Among the strand residues at this site, only one is acidic: a glutamate in largely greasy surroundings. It belongs to the chi subunit of DNA polymerase III from a gammaproteobacterium, and the binder is a nanobody. Each verdict on binding here is a prediction resting on a modelled interface; the structures, too, are computed, not measured.

Target sequence: MIFYYLISKLKKIAFFYILNDINQYRNNICQVIKQYYKKEYKIVVVANSDDLIEEIDNELWKFEQISFIPHTTYKKLDSTAPIIICKKNQIPENLVNSEFEILINLSDDFPKDYERYKIIIEFVLPDENMKKKSRDHYIMYKKNNFETIHEKILANG
Starting binder: EVQLQESGGGLVQAGGSLRLSCAASGSISRYLALGWYRQAPGKQREVVAVIQLGGSTAYVDSVKGRFTISRDNAKNTVYLQMNSLKPEDTAVYYCNVVNIGGITLGEWGKGTLVTVSS

Modelled complex:
């Protein structure tokens, strides 16, 4: 079926997950990764720091004790991994191809490469400065003709 | 593994209208897109219309301007309004939930037959 042409006419999505509990941030990131991985998406995760990358990497190893989510980080690149976790300036352009339709933006910056992705995911953290950053990103996504969706993040499901 | 049930098909004269319904076993608001498909006898199943969670729609050229896809999240249902029907619209119609890349995520239903007589 020639579905790709039809999909290309749809707007891109900016998805804002609203967090009420900062202590659940890493677990919620992993839950979102799992949900889209199960839907057969390939995902780029961009983080601000090596510490956050390591925490997500470790959490994915432990996430749902009996399941294993294939992923790679900039430290140990694997050209077949469906999930790439890196810092903003370390996106491995030779590995991130058109099949990577999802960006999970954990950085503070509006993604300059926003046009590459069909879905961009942001987390709205409860701190007032972080809420302001998220609203600034929302305005930029609207200006660039994204559909914006806000959803309170729920455990499981 | 959401299950989908199509209804609303029938026999209609050329130029007429039908409204198809697609009921889902789970919440359709959890899926990023839903599509209507059709399969004429001896042919492959083809997409005809897609609606994204935020309301964006797209149509194949052969139905554009005649078909309208819509959704009602409260009723957990997707619709296909078919106007100005032509004999070449005769097919079994199916719905499914999809990712943005076009991979179907639900189980195909039995479909609903639309027959357009000249």
């Amino acid at each position: 079926m020639i579905f790709y042409y039809l999909i290309s006419k749809l707007k891109k999505i900016a998805f804002f997950y609203i967090l009420n509990d900062i202590n659940q941030y890493r677990n919620n990131i992993c839950q979102v990764i799992k949900q889209y991985y199960k839907k057969e998406y390939k995902i780029v995760v961009v983080a601000n720091s090596d510490d956050l990358i390591e925490e997500i990497d470790n959490e994915l190893w432990k996430f749902e004790q009996i399941s294993f989510i294939p992923h790679t980080t900039y430290k140990k690149l694997d050209s077949t991994a469906p999930i790439i976790i890196c810092k903003k300036n370390q996106i491995p352009e030779n590995l991130v191809n058109s099949e990577f339709e999802i960006l999970i933006n954990l950085s503070d910056d509006f993604p300059k490469d926003y046009e590459r992705y069909k879905i961009i995911i942001e987390f709205v953290l409860p701190d007032e400065n972080m809420k302001k950053k998220s609203r600034d990103h929302y305005i930029m996504y609207k200006k660039n003709n994204f559909e914006t969706i806000h959803e309170k993040i729920l455990a499981n499901g | 593994e959401v299950q989908l049930q199509e209804s609303g098909g029938g026999l209609v004269q050329a130029g007429g209208s039908l409204r198809l319904s697609c009921a889902a076993s789970g919440s359709i608001s959890r899926y990023l897109a839903l599509g209507w498909y059709r399969q004429a006898p001896g042919k492959q199943r083809e997409v005809v219309a897609v609606i994204q969670l935020g309301g964006s729609t797209a149509y194949v050229d052969s139905v554009k301007g005649r078909f309208t896809i819509s959704r009602d999240n409260a009723k957990n249902t997707v619709y296909l309004q078919m106007n100005s029907l032509k004999p070449e619209d005769t097919a079994v119609y199916y719905c499914n939930v999809v990712n943005i890349g076009g991979i179907t995520l639900g189980e195909w239903g039995k479909g609903t037959l639309v027959t357009v007589s000249s």

That glutamate is target E147. Near it lie the target's F3, L6, L10, I13 and I119, with K39, E40 and Y41 along one side. Binder residues are numbered sequentially along the chain. In the starting design, the CDR2 residues Q52, G55 and S56 hydrogen-bond to E147, V98 in CDR3 rests on F3, and L32 in CDR1 lies against Y36, Y41 and I119. This design is the first incumbent, and each mutant is compared with the incumbent of its moment.

## Mutant 1: L32→W, G54→K

If L32→W and G54→K are made, the binder is predicted to bind the target worse. In the incumbent, L32 sits among target Y36, Y41 and I119, while G54 in CDR2 only grazes E147. The model places neither new side chain reliably, so no new contacts can be read. Tryptophan may simply be too large for leucine's place. The two changes are not separated, and the incumbent stays.

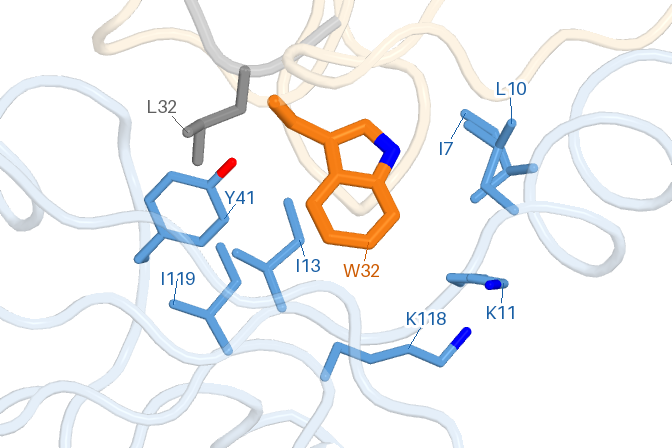
Binder L32→W, old side chain gray and new one orange, with target residues including Y41, K118 and I119 in blue. Each close-up shows one of several predicted models, with close polar atoms joined by dashes; a bond that most other predictions lack is treated as absent in the text.

## Mutant 2: L32→N, G55→S, S56→T

When you put L32→N, G55→S and S56→T into the binder, predicted affinity for the target falls. L32 has the same greasy and aromatic neighbors as before; G55 and S56 each hold E147 through their backbones. None of the replacements settles into a trustworthy position. A likely cost is asparagine's polarity beside I119, though the CDR2 changes may share the blame. The incumbent stays.

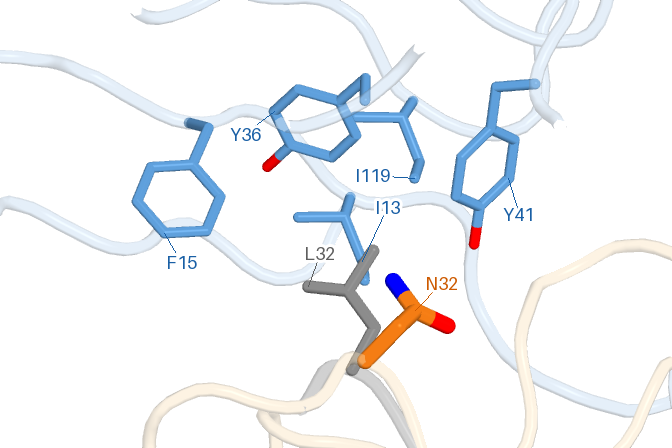
Binder L32→N laid onto the earlier design's pose, with target I13, F15, Y36, Y41 and I119.

## Mutant 3: Q52→V, G54→A, L105→V

If this binder is edited by Q52→V, G54→A and L105→V, it is expected to bind the target less strongly. The side chain of Q52 does double duty, resting on target L10 and I13 while hydrogen-bonding to E147 and to the backbone of K11. L105, in CDR3, covers K39. The mutant's own contacts are too uncertain to read, but valine's side chain cannot hydrogen-bond, which may explain part of the fall. The incumbent stays.

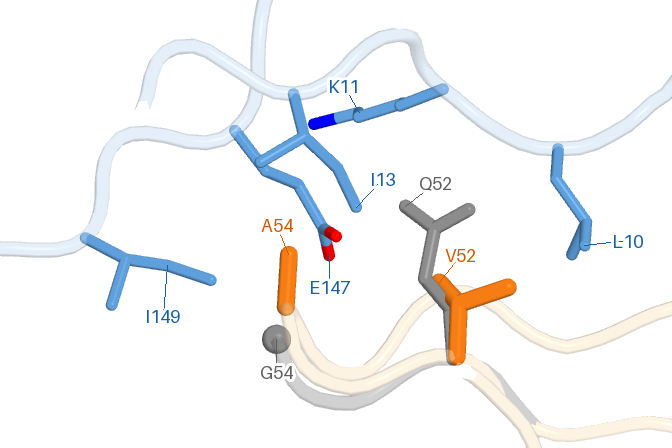
Binder Q52→V and G54→A laid onto the earlier design's pose, with target L10, K11, I13, E147 and I149.

## Mutant 4: Q52→W, G54→K, V98→Q

If Q52→W, G54→K and V98→Q are made, the binder is predicted to bind the target worse. Q52 again gives up its place by L10, I13 and E147, and V98 its greasy contact with F3. The modelled positions of all three new side chains are unreliable. Glutamine's polar end probably suits F3 less well than valine does, but three changes at once leave the cause open. The incumbent stays.

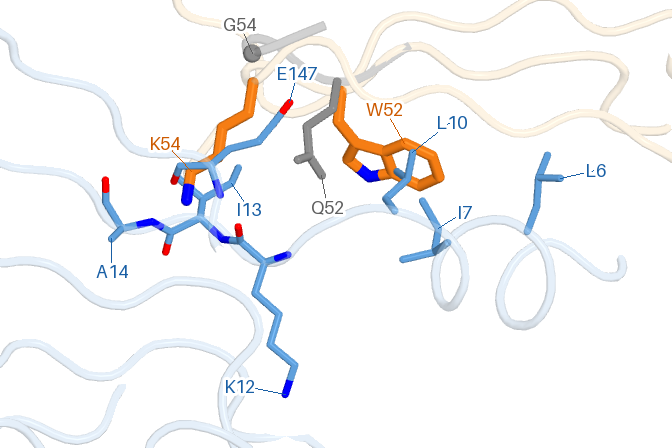
Binder Q52→W and G54→K laid onto the earlier design's pose, with target residues including L10, I13 and E147.

## Mutant 5: V98→I, I100→M

When you put V98→I and I100→M into the binder, predicted affinity for the target rises by a large margin. I98 keeps V98's contact with F3. M100, also in CDR3, keeps its backbone hydrogen bond to Y41 and its packing on Y41 and I119, trading K118 for L10. Elsewhere Y31 now meets K39 and V50 meets L10, while Q52 and S56 lose their hydrogen bonds to E147. The longer greasy side chains may cover this apolar surface better. The pair becomes the new incumbent, with credit undivided.

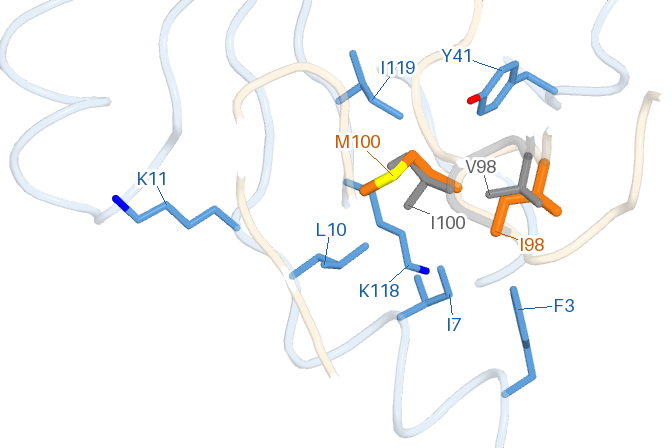
Binder V98→I and I100→M, with target residues including F3, L10, Y41 and I119.

## Mutant 6: A33→L, L34→M, Q52→T

If this binder is edited by A33→L, L34→M and Q52→T, it is expected to bind the target more strongly. A33, in CDR1, has no steady target contact; L33 reaches F3. Position 34 touches nothing steadily before or after. T52 stays on L10 and I13, gives up K11, and hydrogen-bonds to E147 through its side chain. G54 now also bonds to E147 through its backbone. Leucine's extra length is a plausible gain, but the three changes arrive together. This mutant is the new incumbent.

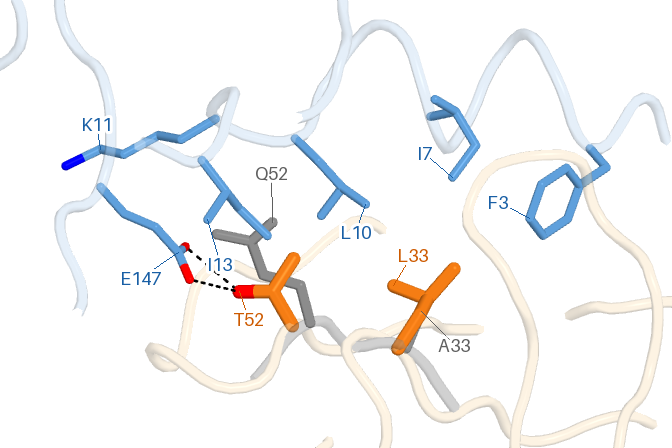
Binder A33→L and Q52→T, with target F3, I7, L10, K11, I13 and E147.

## Mutant 7: T52→L

If T52→L is made, the binder is predicted to bind the target worse. L52 still rests on L10 and I13 but loses the side-chain hydrogen bond to E147. G55 gains a backbone bond to the same glutamate, apparently without making up the difference. As the only change, this suggests that threonine's hydroxyl matters here. The incumbent stays.

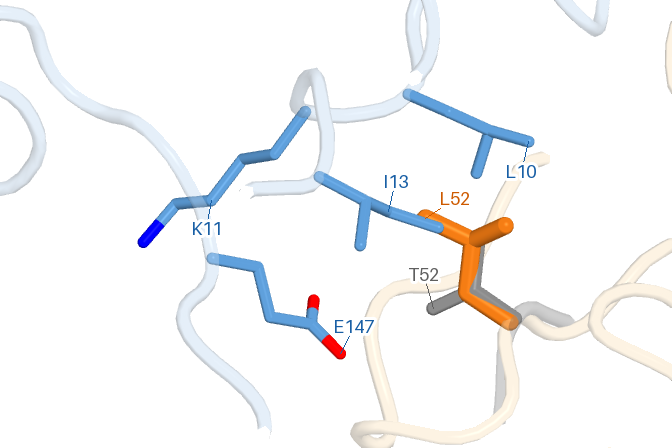
Binder T52→L, with target L10, K11, I13 and E147.

## Mutant 8: G54→H, N99→E, M100→L

When you put G54→H, N99→E and M100→L into the binder, predicted affinity for the target falls sharply. In the incumbent, N99's side chain hydrogen-bonds to the backbones of K39 and E40, next to M100 on Y41, K118 and I119. The replacements have no dependable modelled contacts. Glutamate at 99 brings a negative charge near target E40, a probable penalty, though not one isolated here. The incumbent stays.

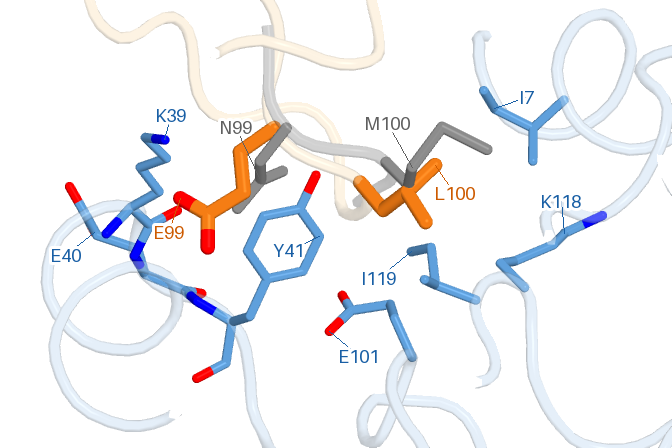
Binder N99→E and M100→L laid onto the earlier design's pose, with target residues including K39, E40, Y41 and I119.

## Mutant 9: M100→I, L105→W

If this binder is edited by M100→I and L105→W, it is expected to bind the target far less strongly. Yet I100 keeps every contact M100 had, and W105 still covers K39. The losses lie elsewhere: L33 leaves F3, and N99 drops its bond to E40's backbone. The contacts do not explain so large a fall. The incumbent stays.

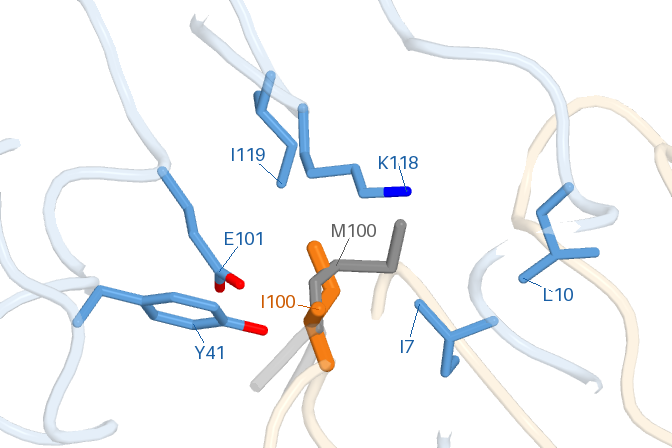
Binder M100→I, with target residues including Y41, E101, K118 and I119.

## Mutant 10: G101→R

If G101→R is made, the binder is predicted to bind the target better. G101, in CDR3, merely skims F3 and target E101. R101 forms a salt bridge with E101, lies against E99, and hydrogen-bonds through its side chain to E40's backbone, while M100 loses its backbone bond to Y41. Positive charge amid acidic residues is the likely benefit, and here the change stands alone. It becomes the new incumbent.

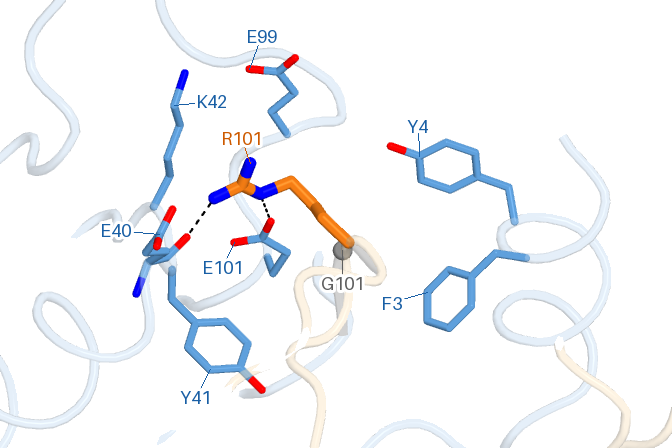
Binder G101→R, with target residues including E40, E99 and E101.

## Mutant 11: G54→V, I103→F

When you put G54→V and I103→F into the binder, predicted affinity for the target falls sharply. V54 packs against E147 and I149 in place of G54's backbone bond to E147; F103 stays on E40, as I103 did. T52 loses both E147 and I13, and L32 loses I13. Valine's bulk may disturb this part of CDR2, but F103 is not excluded. The incumbent stays.

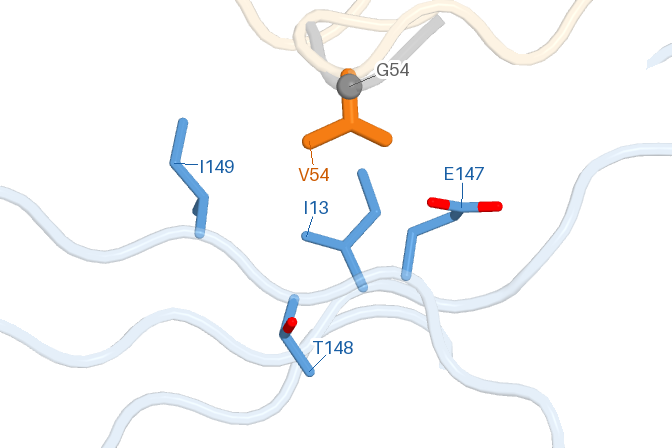
Binder G54→V, with target I13, E147, T148 and I149.

## Mutant 12: T57→A

If this binder is edited by T57→A, it is expected to bind the target about as strongly. T57, in CDR2, only brushes K9 and L10, and A57 only L10. With so little contact at stake, a smaller side chain probably costs little. The incumbent stays.

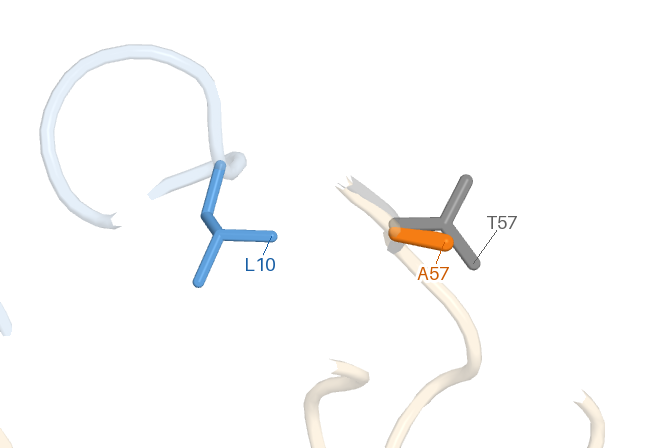
Binder T57→A, with target L10.

## Mutant 13: V50→Y, Y59→F

If V50→Y and Y59→F are made, the binder is predicted to bind the target far worse. V50 lies on L6 and L10; Y50 covers L6 and F3 instead. Position 59 has only glancing contact either way. L33 and I98 both lose F3, perhaps crowded out by the larger tyrosine. The incumbent stays.

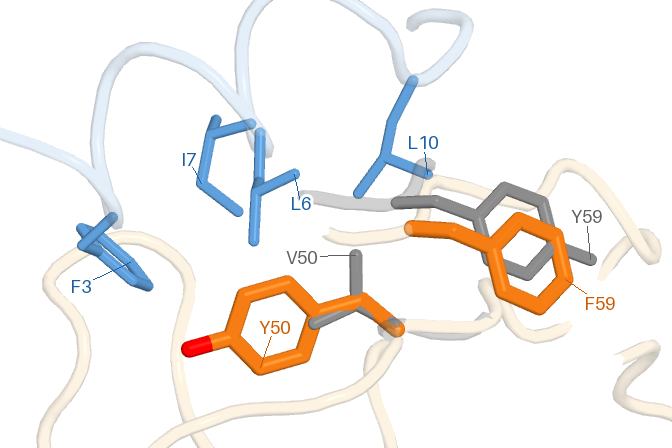
Binder V50→Y and Y59→F, with target F3, L6, I7 and L10.

## Mutant 14: N99→Y, M100→W

When you put N99→Y and M100→W into the binder, predicted affinity for the target falls sharply. Y99 finds no steady contact, so N99's hydrogen bonds to the backbones of K39 and E40 vanish. W100 keeps I7 and Y41 but swaps E101 and I119 for I13 and K118. L33 also leaves F3. Two bulky aromatics may be too much here, though neither is tested alone. The incumbent stays.

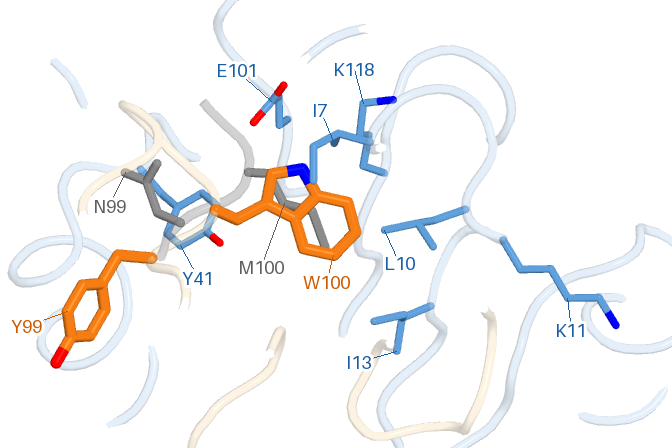
Binder N99→Y and M100→W, with target residues including I7, I13, Y41 and K118.

## Mutant 15: T57→A, A58→L

If this binder is edited by T57→A and A58→L, it is expected to bind the target far less strongly. L58 keeps A58's contacts with L6 and L10 and adds K9, but L33 loses F3, V50 loses L10 and L32 loses I13. Since T57→A alone changes little, A58→L is the likelier culprit, perhaps through its bulk. The incumbent stays.

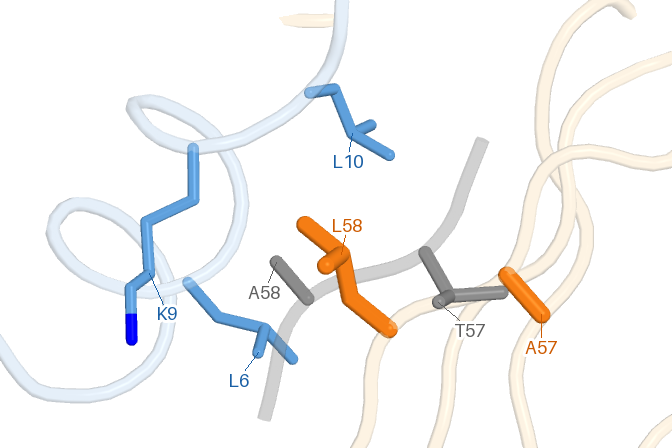
Binder T57→A and A58→L, with target L6, K9 and L10.

## The final design

The overall best is the mutant 10 design, carrying A33→L, L34→M, Q52→T, V98→I, I100→M and G101→R. It is predicted to bind far better than the starting binder.

Final binder: EVQLQESGGGLVQAGGSLRLSCAASGSISRYLLMGWYRQAPGKQREVVAVITLGGSTAYVDSVKGRFTISRDNAKNTVYLQMNSLKPEDTAVYYCNVINMRGITLGEWGKGTLVTVSS

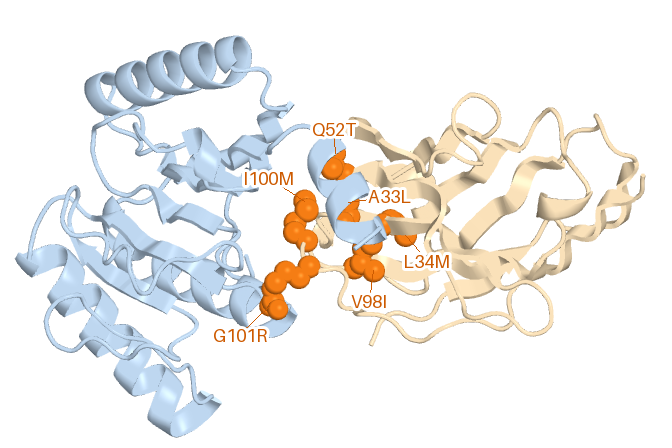
The whole final complex, target pale blue and binder pale orange, with side chains that differ from the start as orange spheres.

## What this target wants from a binder

The predictions favor greasy, aliphatic side chains at L33 and I98, facing target F3. All four mutants in which L33 loses F3 are predicted to be far worse. L32 and M100 serve the surface around Y41 and I119; every replacement tried for them fails, but always alongside other changes.

Near E147, they favor a small side chain that can hydrogen-bond at 52, where leucine alone is worse, and glycine at 54, where every substitute sits in a losing combination. Arginine at 101, facing E99 and E101, has the clearest support, having been tested alone. Asparagine suits 99, beside the backbones of K39 and E40; glutamate and tyrosine there both accompany large predicted losses.

What to avoid, with less certainty, is added bulk at V50 and A58, against L6 and L10. Position 57 tolerates alanine. A new contact is no guarantee: several losing mutants gain one while loosening others.